# Designing a nanobody against PurS

The target is phosphoribosylformylglycinamidine synthase subunit PurS from a Chloroflexota bacterium.

Target sequence: MSETYLAHIRVYFKPGIHDPESETISRALGRLGFDQIASLSAGKFFDVNIEAGDADDASKIARQMCDTLLANPVIETYSVEIVD

Starting nanobody, numbered sequentially along the chain: EVQLLESGGGLVQAGDSLRLSCAASGRTSTIKTMGWFRQAPGKEREFVAAIDWVEGSTYYADSVKGRFTISRDNAKNTVYLQMNSLKPEDTAIYYCAASRVYSERTYSTPEGYKYWGQGTQVTVSS

In silico complex, binder last:
């Protein structure tokens, strides 16, 4: 009864957390003439194929992956979408 | 496609209780979060409550904590909003919303929700 579900996982810094990479990129874009930037954030993206009994089960597994390894809970947050 | 249908709105007196229902139909297995928003005339749509469909965690706007309770019935694909100790400032059109995405960051913003119901009017007279 197991099926394979594609999870789209995004991991990014929590609001207010210092993100040196995004700050460096934003400053570089400003020096290149992109003055229109209101905000910039960078993050990680994971596409994970998960064997599970249903989409809710796949979502729980993906959240566990994030809670265990893919996101640092002190400074990062994540979102999970199971693609049907 | 997910379709949402709210019911249970009406005219009540301050201090009364009212229970709203939102029935989901269509491809409901993809829903991961459901919530309630409200909009009073001349104001922006405001977060009221949300529930994580998978694990059942609930979230509330400060203005309704202790008075409103969100709950779900997975067998009926329905969420409820129990509204107690209603005040005139609770008067608004109440909208049910649903998202396929689990996120701790966006449950309280309208932009985090793809599917919306038509709304049900709640009027609280003093």
């Amino acid at each position: 009864m197991s099926e394979t579900y594609l999870a789209h996982i995004r991991v990014y810094f929590k609001p207010g957390i210092h993100d040196p990479e995004s700050e460096t990129i934003s400053r570089a874009l400003g020096r290149l003439g992109f003055d229109q930037i209101a905000s910039l954030s960078a993050g990680k993206f994971f596409d994970v194929n998960i064997e599970a009994g249903d989409a809710d089960d796949a979502s729980k597994i993906a959240r566990q992956m994030c809670d265990t390894l893919l996101a640092n809970p002190v400074i990062e947050t994540y979102s999970v979408e199971i693609v049907d | 496609e997910v379709q949402l249908l709210e019911s249970g709105g009406g005219l009540v007196q301050a201090g009364d209780s009212l229970r709203l229902s939102c029935a989901a139909s269509g491809r409901t297995s993809t829903i991961k979060t459901m919530g309630w928003f409200r909009q009073a005339p001349g104001k922006e749509r405001e977060f009221v409550a949300a529930i994580d469909w998978v694990e059942g965690s609930t979230y509330y706007a400060d203005s309704v904590k202790g008075r409103f309770t969100i709950s779900r019935d997975n067998a009926k694909n329905t969420v409820y909003l129990q509204m107690n100790s209603l005040k005139p400032e609770d008067t608004a059109i109440y909208y049910c919303a649903a998202s396929r995405v689990y996120s701790e960051r966006t449950y309280s913003t309208p932009e985090g929700y793809k599917y919306w119901g038509q709304g049900t009017q709640v009027t609280v007279s003093s």

All structures and binding effects described here are predicted by computation, not measured.

## Trial 1: R100->K

R100 lies in the binder's CDR3. Its contacts are unknown, because the starting design cannot be placed reliably on the target. R100->K gives a predicted affinity that is essentially conserved. Lysine keeps the positive charge, and the placement stays uncertain.

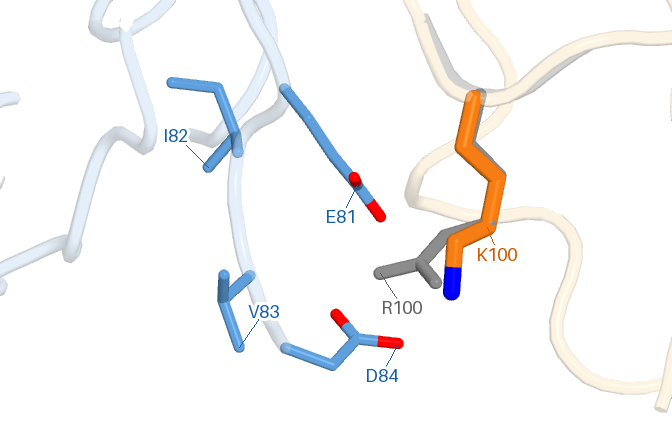
R100->K near target E81 and D84, with the old side chain gray, the new one orange and target residues blue. Only one of the repeated predictions is pictured each time, with dashes for its possible hydrogen bonds; the text counts only contacts that most of the models share.

## Trial 2: Y102->F

Y102, also in CDR3, has no established partners. With the parent sequence as the baseline, Y102->F lowers predicted affinity. The hydroxyl it removes may matter, but there is no dependable model of the complex to show why.

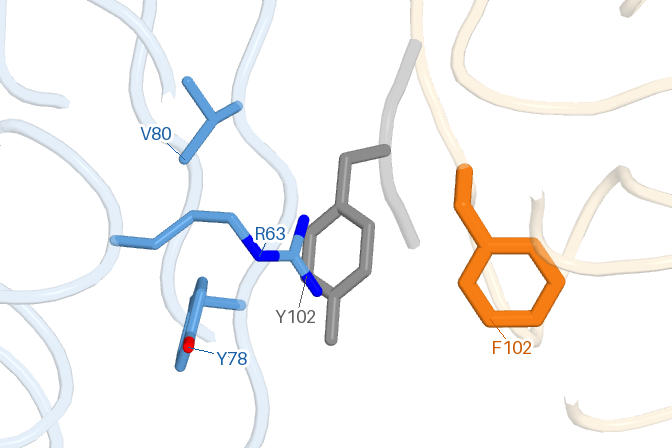
Y102->F with target R63, Y78 and V80.

## Trial 3: R100->N

A shorter, neutral amide replaces the still unplaced R100. Under R100->N, modelled binding is about the same. N100 grazes target V80 and E81, apparently too lightly to help.

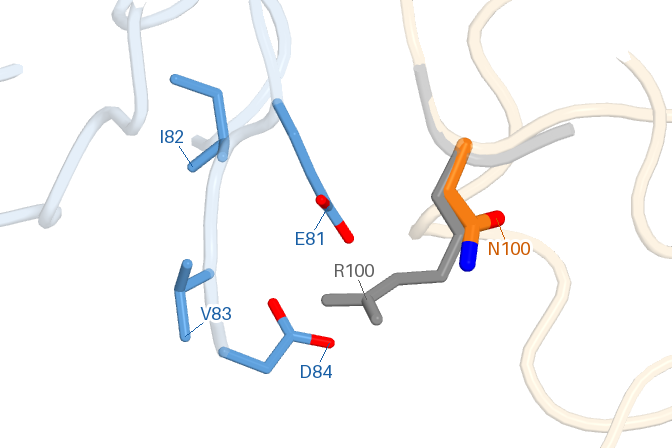
R100->N beside target residues E81 to D84.

## Trial 4: V101->Y

The contacts of V101 in CDR3 are likewise undefined. Carrying V101->Y, the computed complex appears less stable than that of the parent sequence. The binding mode remains unresolved, so no contact explains the cost of the larger side chain.

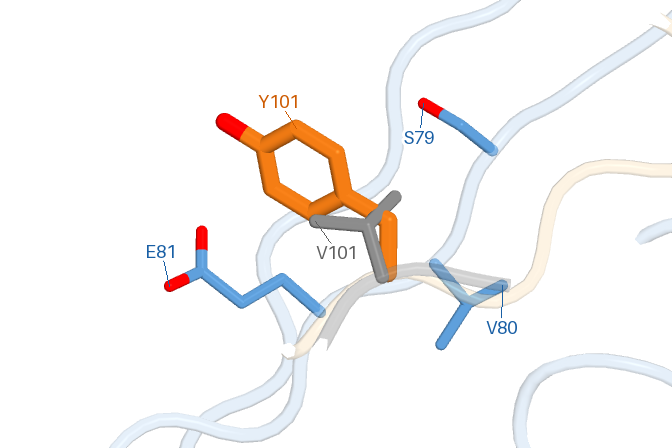
V101->Y with target S79, V80 and E81.

## Trial 5: K32->Q

K32 sits in CDR1, with no assignable contacts. K32->Q is predicted to help binding greatly, and this variant becomes the parent sequence.

The nanobody now takes a defined position, with Q32 hydrogen bonding to S59 and R63 on a target helix. Glutamine can both donate and accept hydrogen bonds, whereas lysine would probably be repelled by R63.

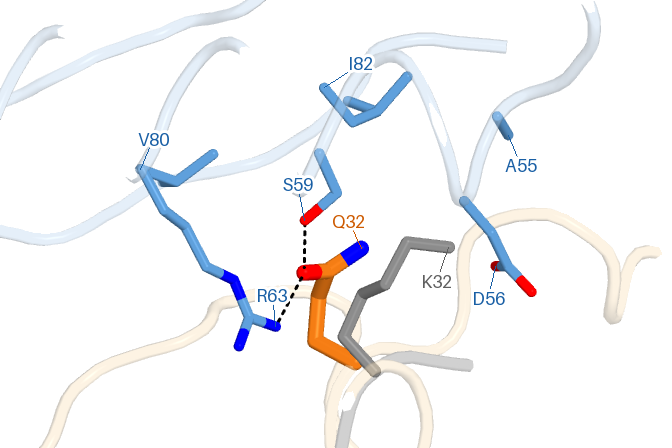
K32->Q among target D56, S59, R63 and V80.

## Trial 6: S57->G

S57 in CDR2 makes no lasting contact with the target. S57->G leaves predicted affinity roughly unchanged, and the parent sequence stands. G57 also lacks a steady partner, which probably explains the tolerance. Binder R105 gains packing against target Y12, without evident benefit.

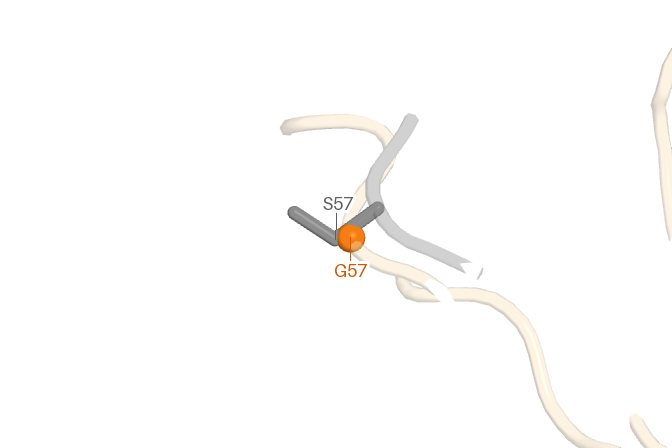
S57->G, with no target residue near enough to draw.

## Trial 7: E55->F + Y102->F

E55 in CDR2 rests against target K60. Y102 packs against target R63 and Y78, and its backbone hydrogen bonds to that of V80 on a target strand. Relative to the parent sequence, E55->F + Y102->F sharply lowers predicted affinity.

F55 lies against K60 and R63, and F102 retains the tyrosine's contacts, so lost contacts do not explain the drop. Removing an acid near basic residues could contribute, as could losing the hydroxyl.

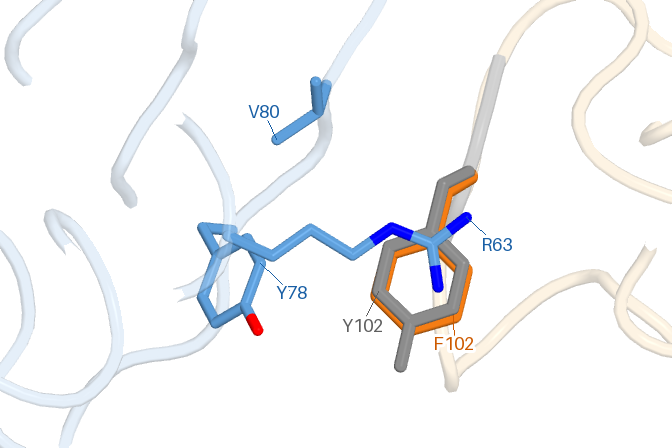
The Y102->F mutation of this pair, with target R63, Y78 and V80.

## Trial 8: V101->F + S103->D

In CDR3, V101 packs against target E81, while S103 only brushes Y12, Y78 and S79. Under V101->F + S103->D, modelled binding is worse.

F101 still meets E81, and D103 packs against S79. Binder R100 switches its salt bridge from target D84 to E81, and binder R105 gains contact with Y12. Extra bulk or an acid may suit this strand poorly, but the two effects cannot be separated.

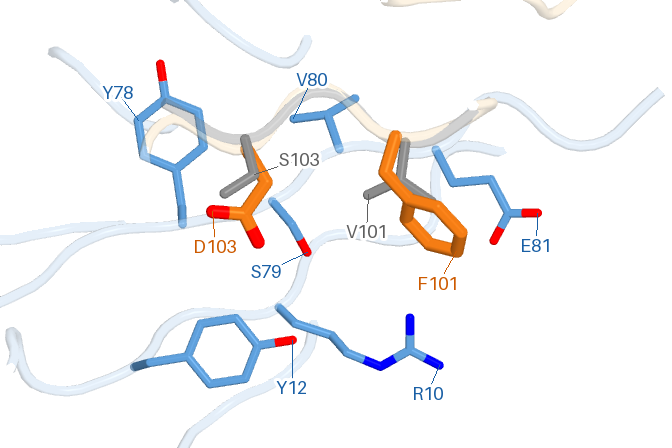
V101->F + S103->D with target Y12, Y78, S79 and E81.

## Trial 9: Y102->K

Y102 links the target's helix and strand through R63, Y78 and the V80 backbone. Carrying Y102->K, the computed complex appears far less stable than that of the parent sequence, and the nanobody loses its defined position. Lysine probably fails to replace the ring's broad packing surface, and it brings positive charge toward R63.

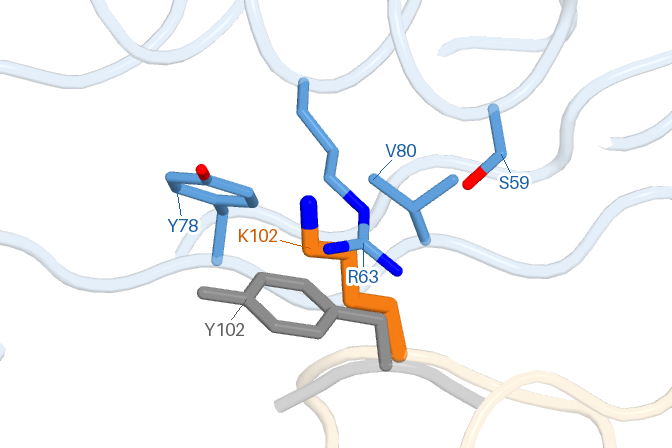
Y102->K overlaid on the parent complex, with target R63, Y78 and V80.

## Trial 10: E55->K

This mutation reverses the charge of E55, which leans on target K60. E55->K is predicted to hurt binding. K55 forms a salt bridge with target D67 and binder R105 reaches Y12, but binder T30 loses its packing against D84. The new bridge probably does not repay the cost of a positive charge near K60 and R63.

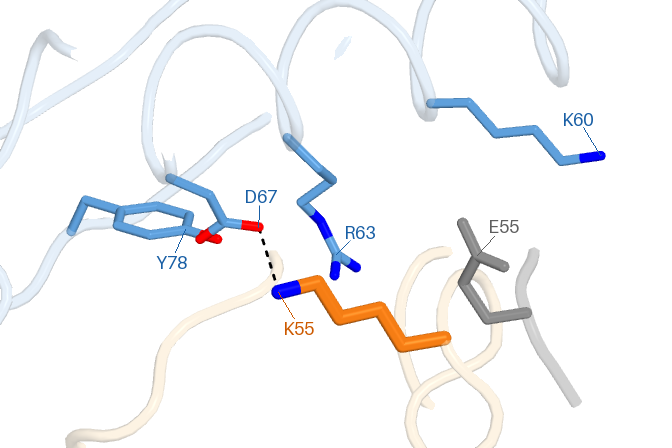
E55->K with target K60, R63 and D67.

## Trial 11: V54->G

V54 in CDR2 packs against target K60 and R63. Introduced into the binder, V54->G severely compromises predicted affinity. G54 hardly reaches R63 and binder E55 loses contact with K60, although binder R105 gains Y12. Valine likely supplies a close fit against the aliphatic stems of these basic residues, which glycine cannot provide.

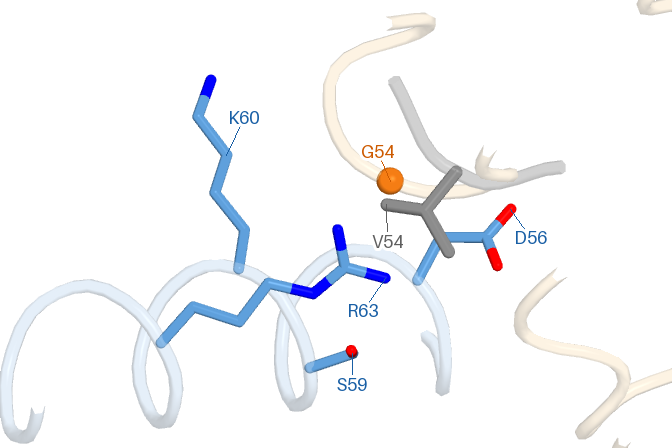
V54->G facing target S59, K60 and R63.

## Trial 12: R100->D + Y102->R

R100 forms a salt bridge with target D84, and Y102 engages R63, Y78 and V80. Against the parent sequence, R100->D + Y102->R greatly lowers predicted affinity. The complex no longer has a reliable arrangement. Each mutation could set like charges together, D100 with D84 and R102 with R63, and either might be enough.

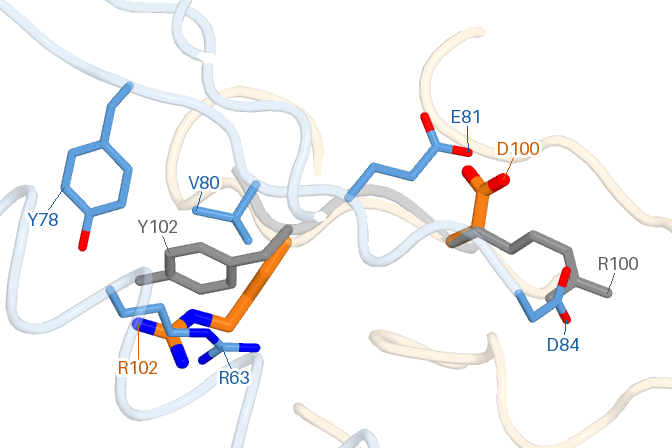
R100->D + Y102->R overlaid on the parent complex, with target R63, Y78, E81 and D84.

## Trial 13: S103->A + R105->Y

S103 skims target Y12, Y78 and S79. R105, further along CDR3, packs against target K14, P15 and T77, with its charge close to that of K14. Under S103->A + R105->Y, modelled binding is better, and this variant becomes the parent sequence.

A103 packs against S79, while Y105 keeps all three packing partners without the like charge. Relieved repulsion and a snugger fit at S79 are both plausible, and neither mutation is tested alone.

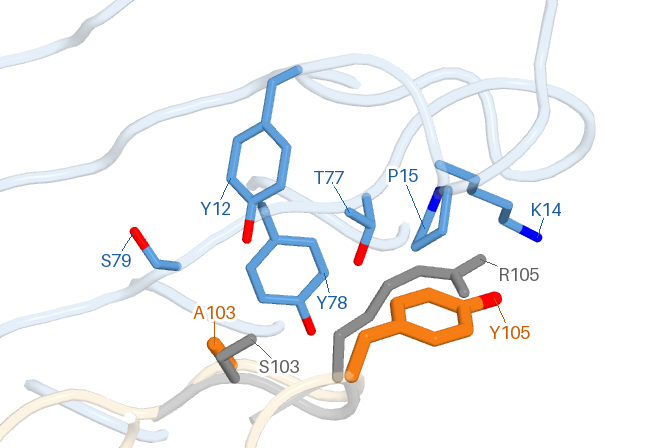
S103->A + R105->Y with target K14, P15, T77 and S79.

## Trial 14: D52->N + Y105->D

D52 in CDR2 forms a salt bridge with target R63, and Y105 covers K14, P15 and T77. Carrying D52->N + Y105->D, the computed complex appears much less stable than that of the parent sequence.

N52 keeps only a hydrogen bond to R63. D105 leaves the tyrosine's partners to pack and hydrogen bond with target Y12. New salt bridges, from binder E55 to R63 and binder K76 to target D56, apparently cannot offset the combined losses.

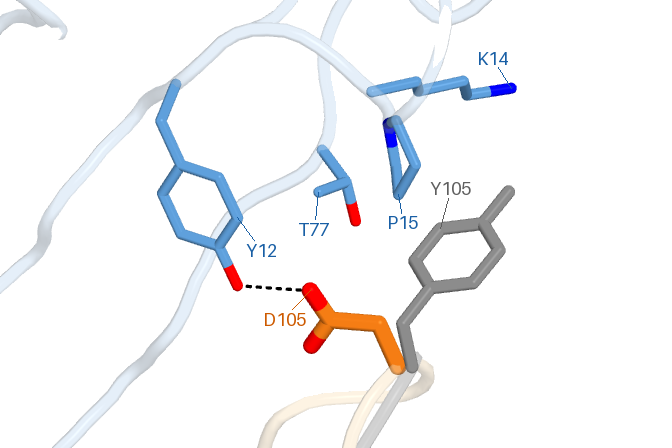
The Y105->D mutation of this pair, with target Y12, K14, P15 and T77.

## Trial 15: T30->D + Y102->F

T30 in CDR1 packs against target I82 and D84, while Y102 holds R63, Y78 and V80. Together, T30->D + Y102->F is predicted to hurt binding badly. D30 gives up that packing and sits near the like-charged D84, whereas F102 preserves its contacts. Repulsion is a likely contributor, but Y102->F is also unfavorable alone in trial 2.

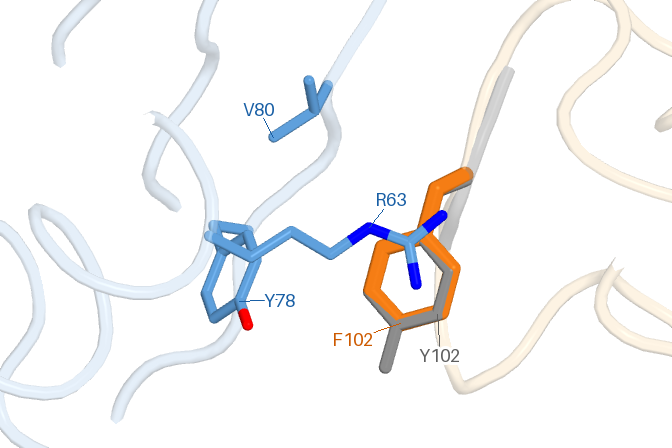
The Y102->F mutation of this pair, beside target R63, Y78 and V80.

## Trial 16: T30->V + E55->R

T30 rests on target I82 and D84, and in this parent sequence E55 only grazes K60 and R63. Introduced into the binder, T30->V + E55->R compromises predicted affinity.

V30 retains only D84. R55 bridges to target D67 but packs against the like-charged R63. Binder R100 gains a salt bridge with E81, and binder A103 loses S79. Repulsion at position 55 would agree with trial 10, though reduced packing may contribute.

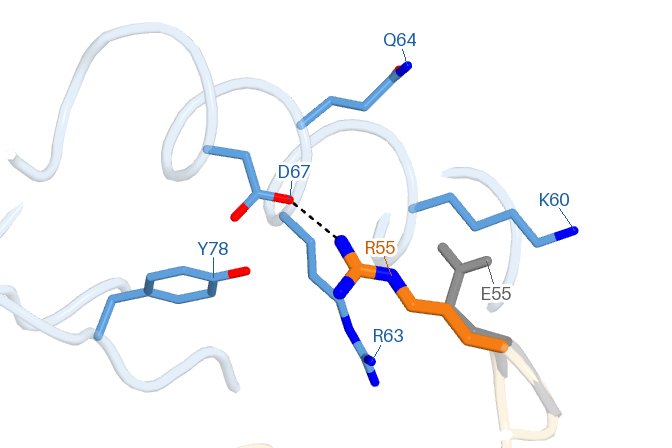
The E55->R mutation of this pair, with target K60, R63 and D67.

## Trial 17: V54->Y

V54 now fits against target S59, K60 and R63. With the parent sequence as the baseline, V54->Y markedly lowers predicted affinity. Y54 keeps K60 and R63 but loses S59. Since glycine also fares poorly, the site probably needs a side chain of intermediate size.

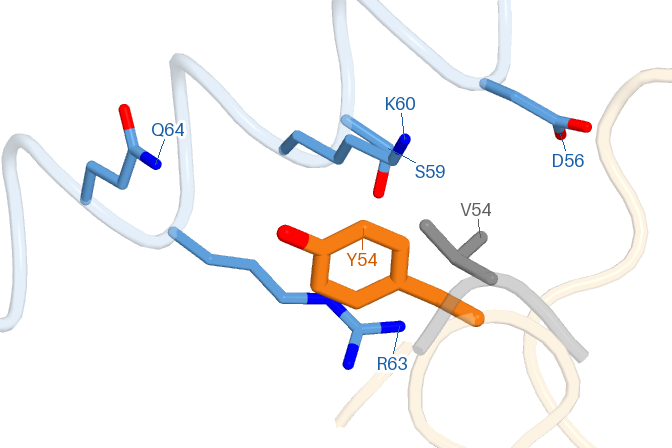
V54->Y facing target S59, K60 and R63.

## What this target wants

The best design carries K32->Q + S103->A + R105->Y. Its predicted binding is far better than that of the start, and its interface is modelled with confidence.

Final sequence: EVQLLESGGGLVQAGDSLRLSCAASGRTSTIQTMGWFRQAPGKEREFVAAIDWVEGSTYYADSVKGRFTISRDNAKNTVYLQMNSLKPEDTAIYYCAASRVYAEYTYSTPEGYKYWGQGTQVTVSS

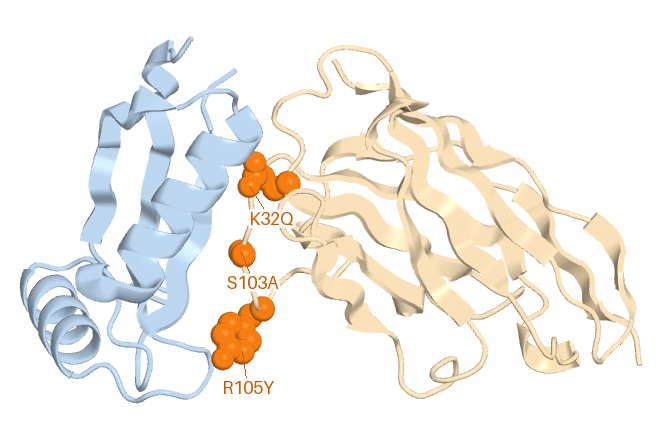
The final complex, with the target pale blue, the binder pale orange and the mutated side chains as orange spheres.

At the target helix bearing S59, K60 and R63, the predictions favor a neutral hydrogen-bonding amide at binder position 32, an acid at 52 to pair with R63, and a compact hydrophobic side chain at 54. Glutamate at 55 fares better than its replacements despite little direct contact.

Along the target strand, they favor tyrosine at 102, packing against R63 and Y78 and pairing with the V80 backbone. Small side chains flank it, with binder V101 against E81 and A103 against S79. A neutral aromatic at 105 suits target K14, P15 and T77. At the strand's far end, binder T30 packs against I82 and D84, and binder R27 and R100 form salt bridges with D84. The preferences at 30, 52, 103 and 105 rest on paired mutations and are less certain.

The predictions disfavor positive charge near target R63 or K14, negative charge near D84, glycine or a large ring at binder position 54, and every tested replacement of Y102.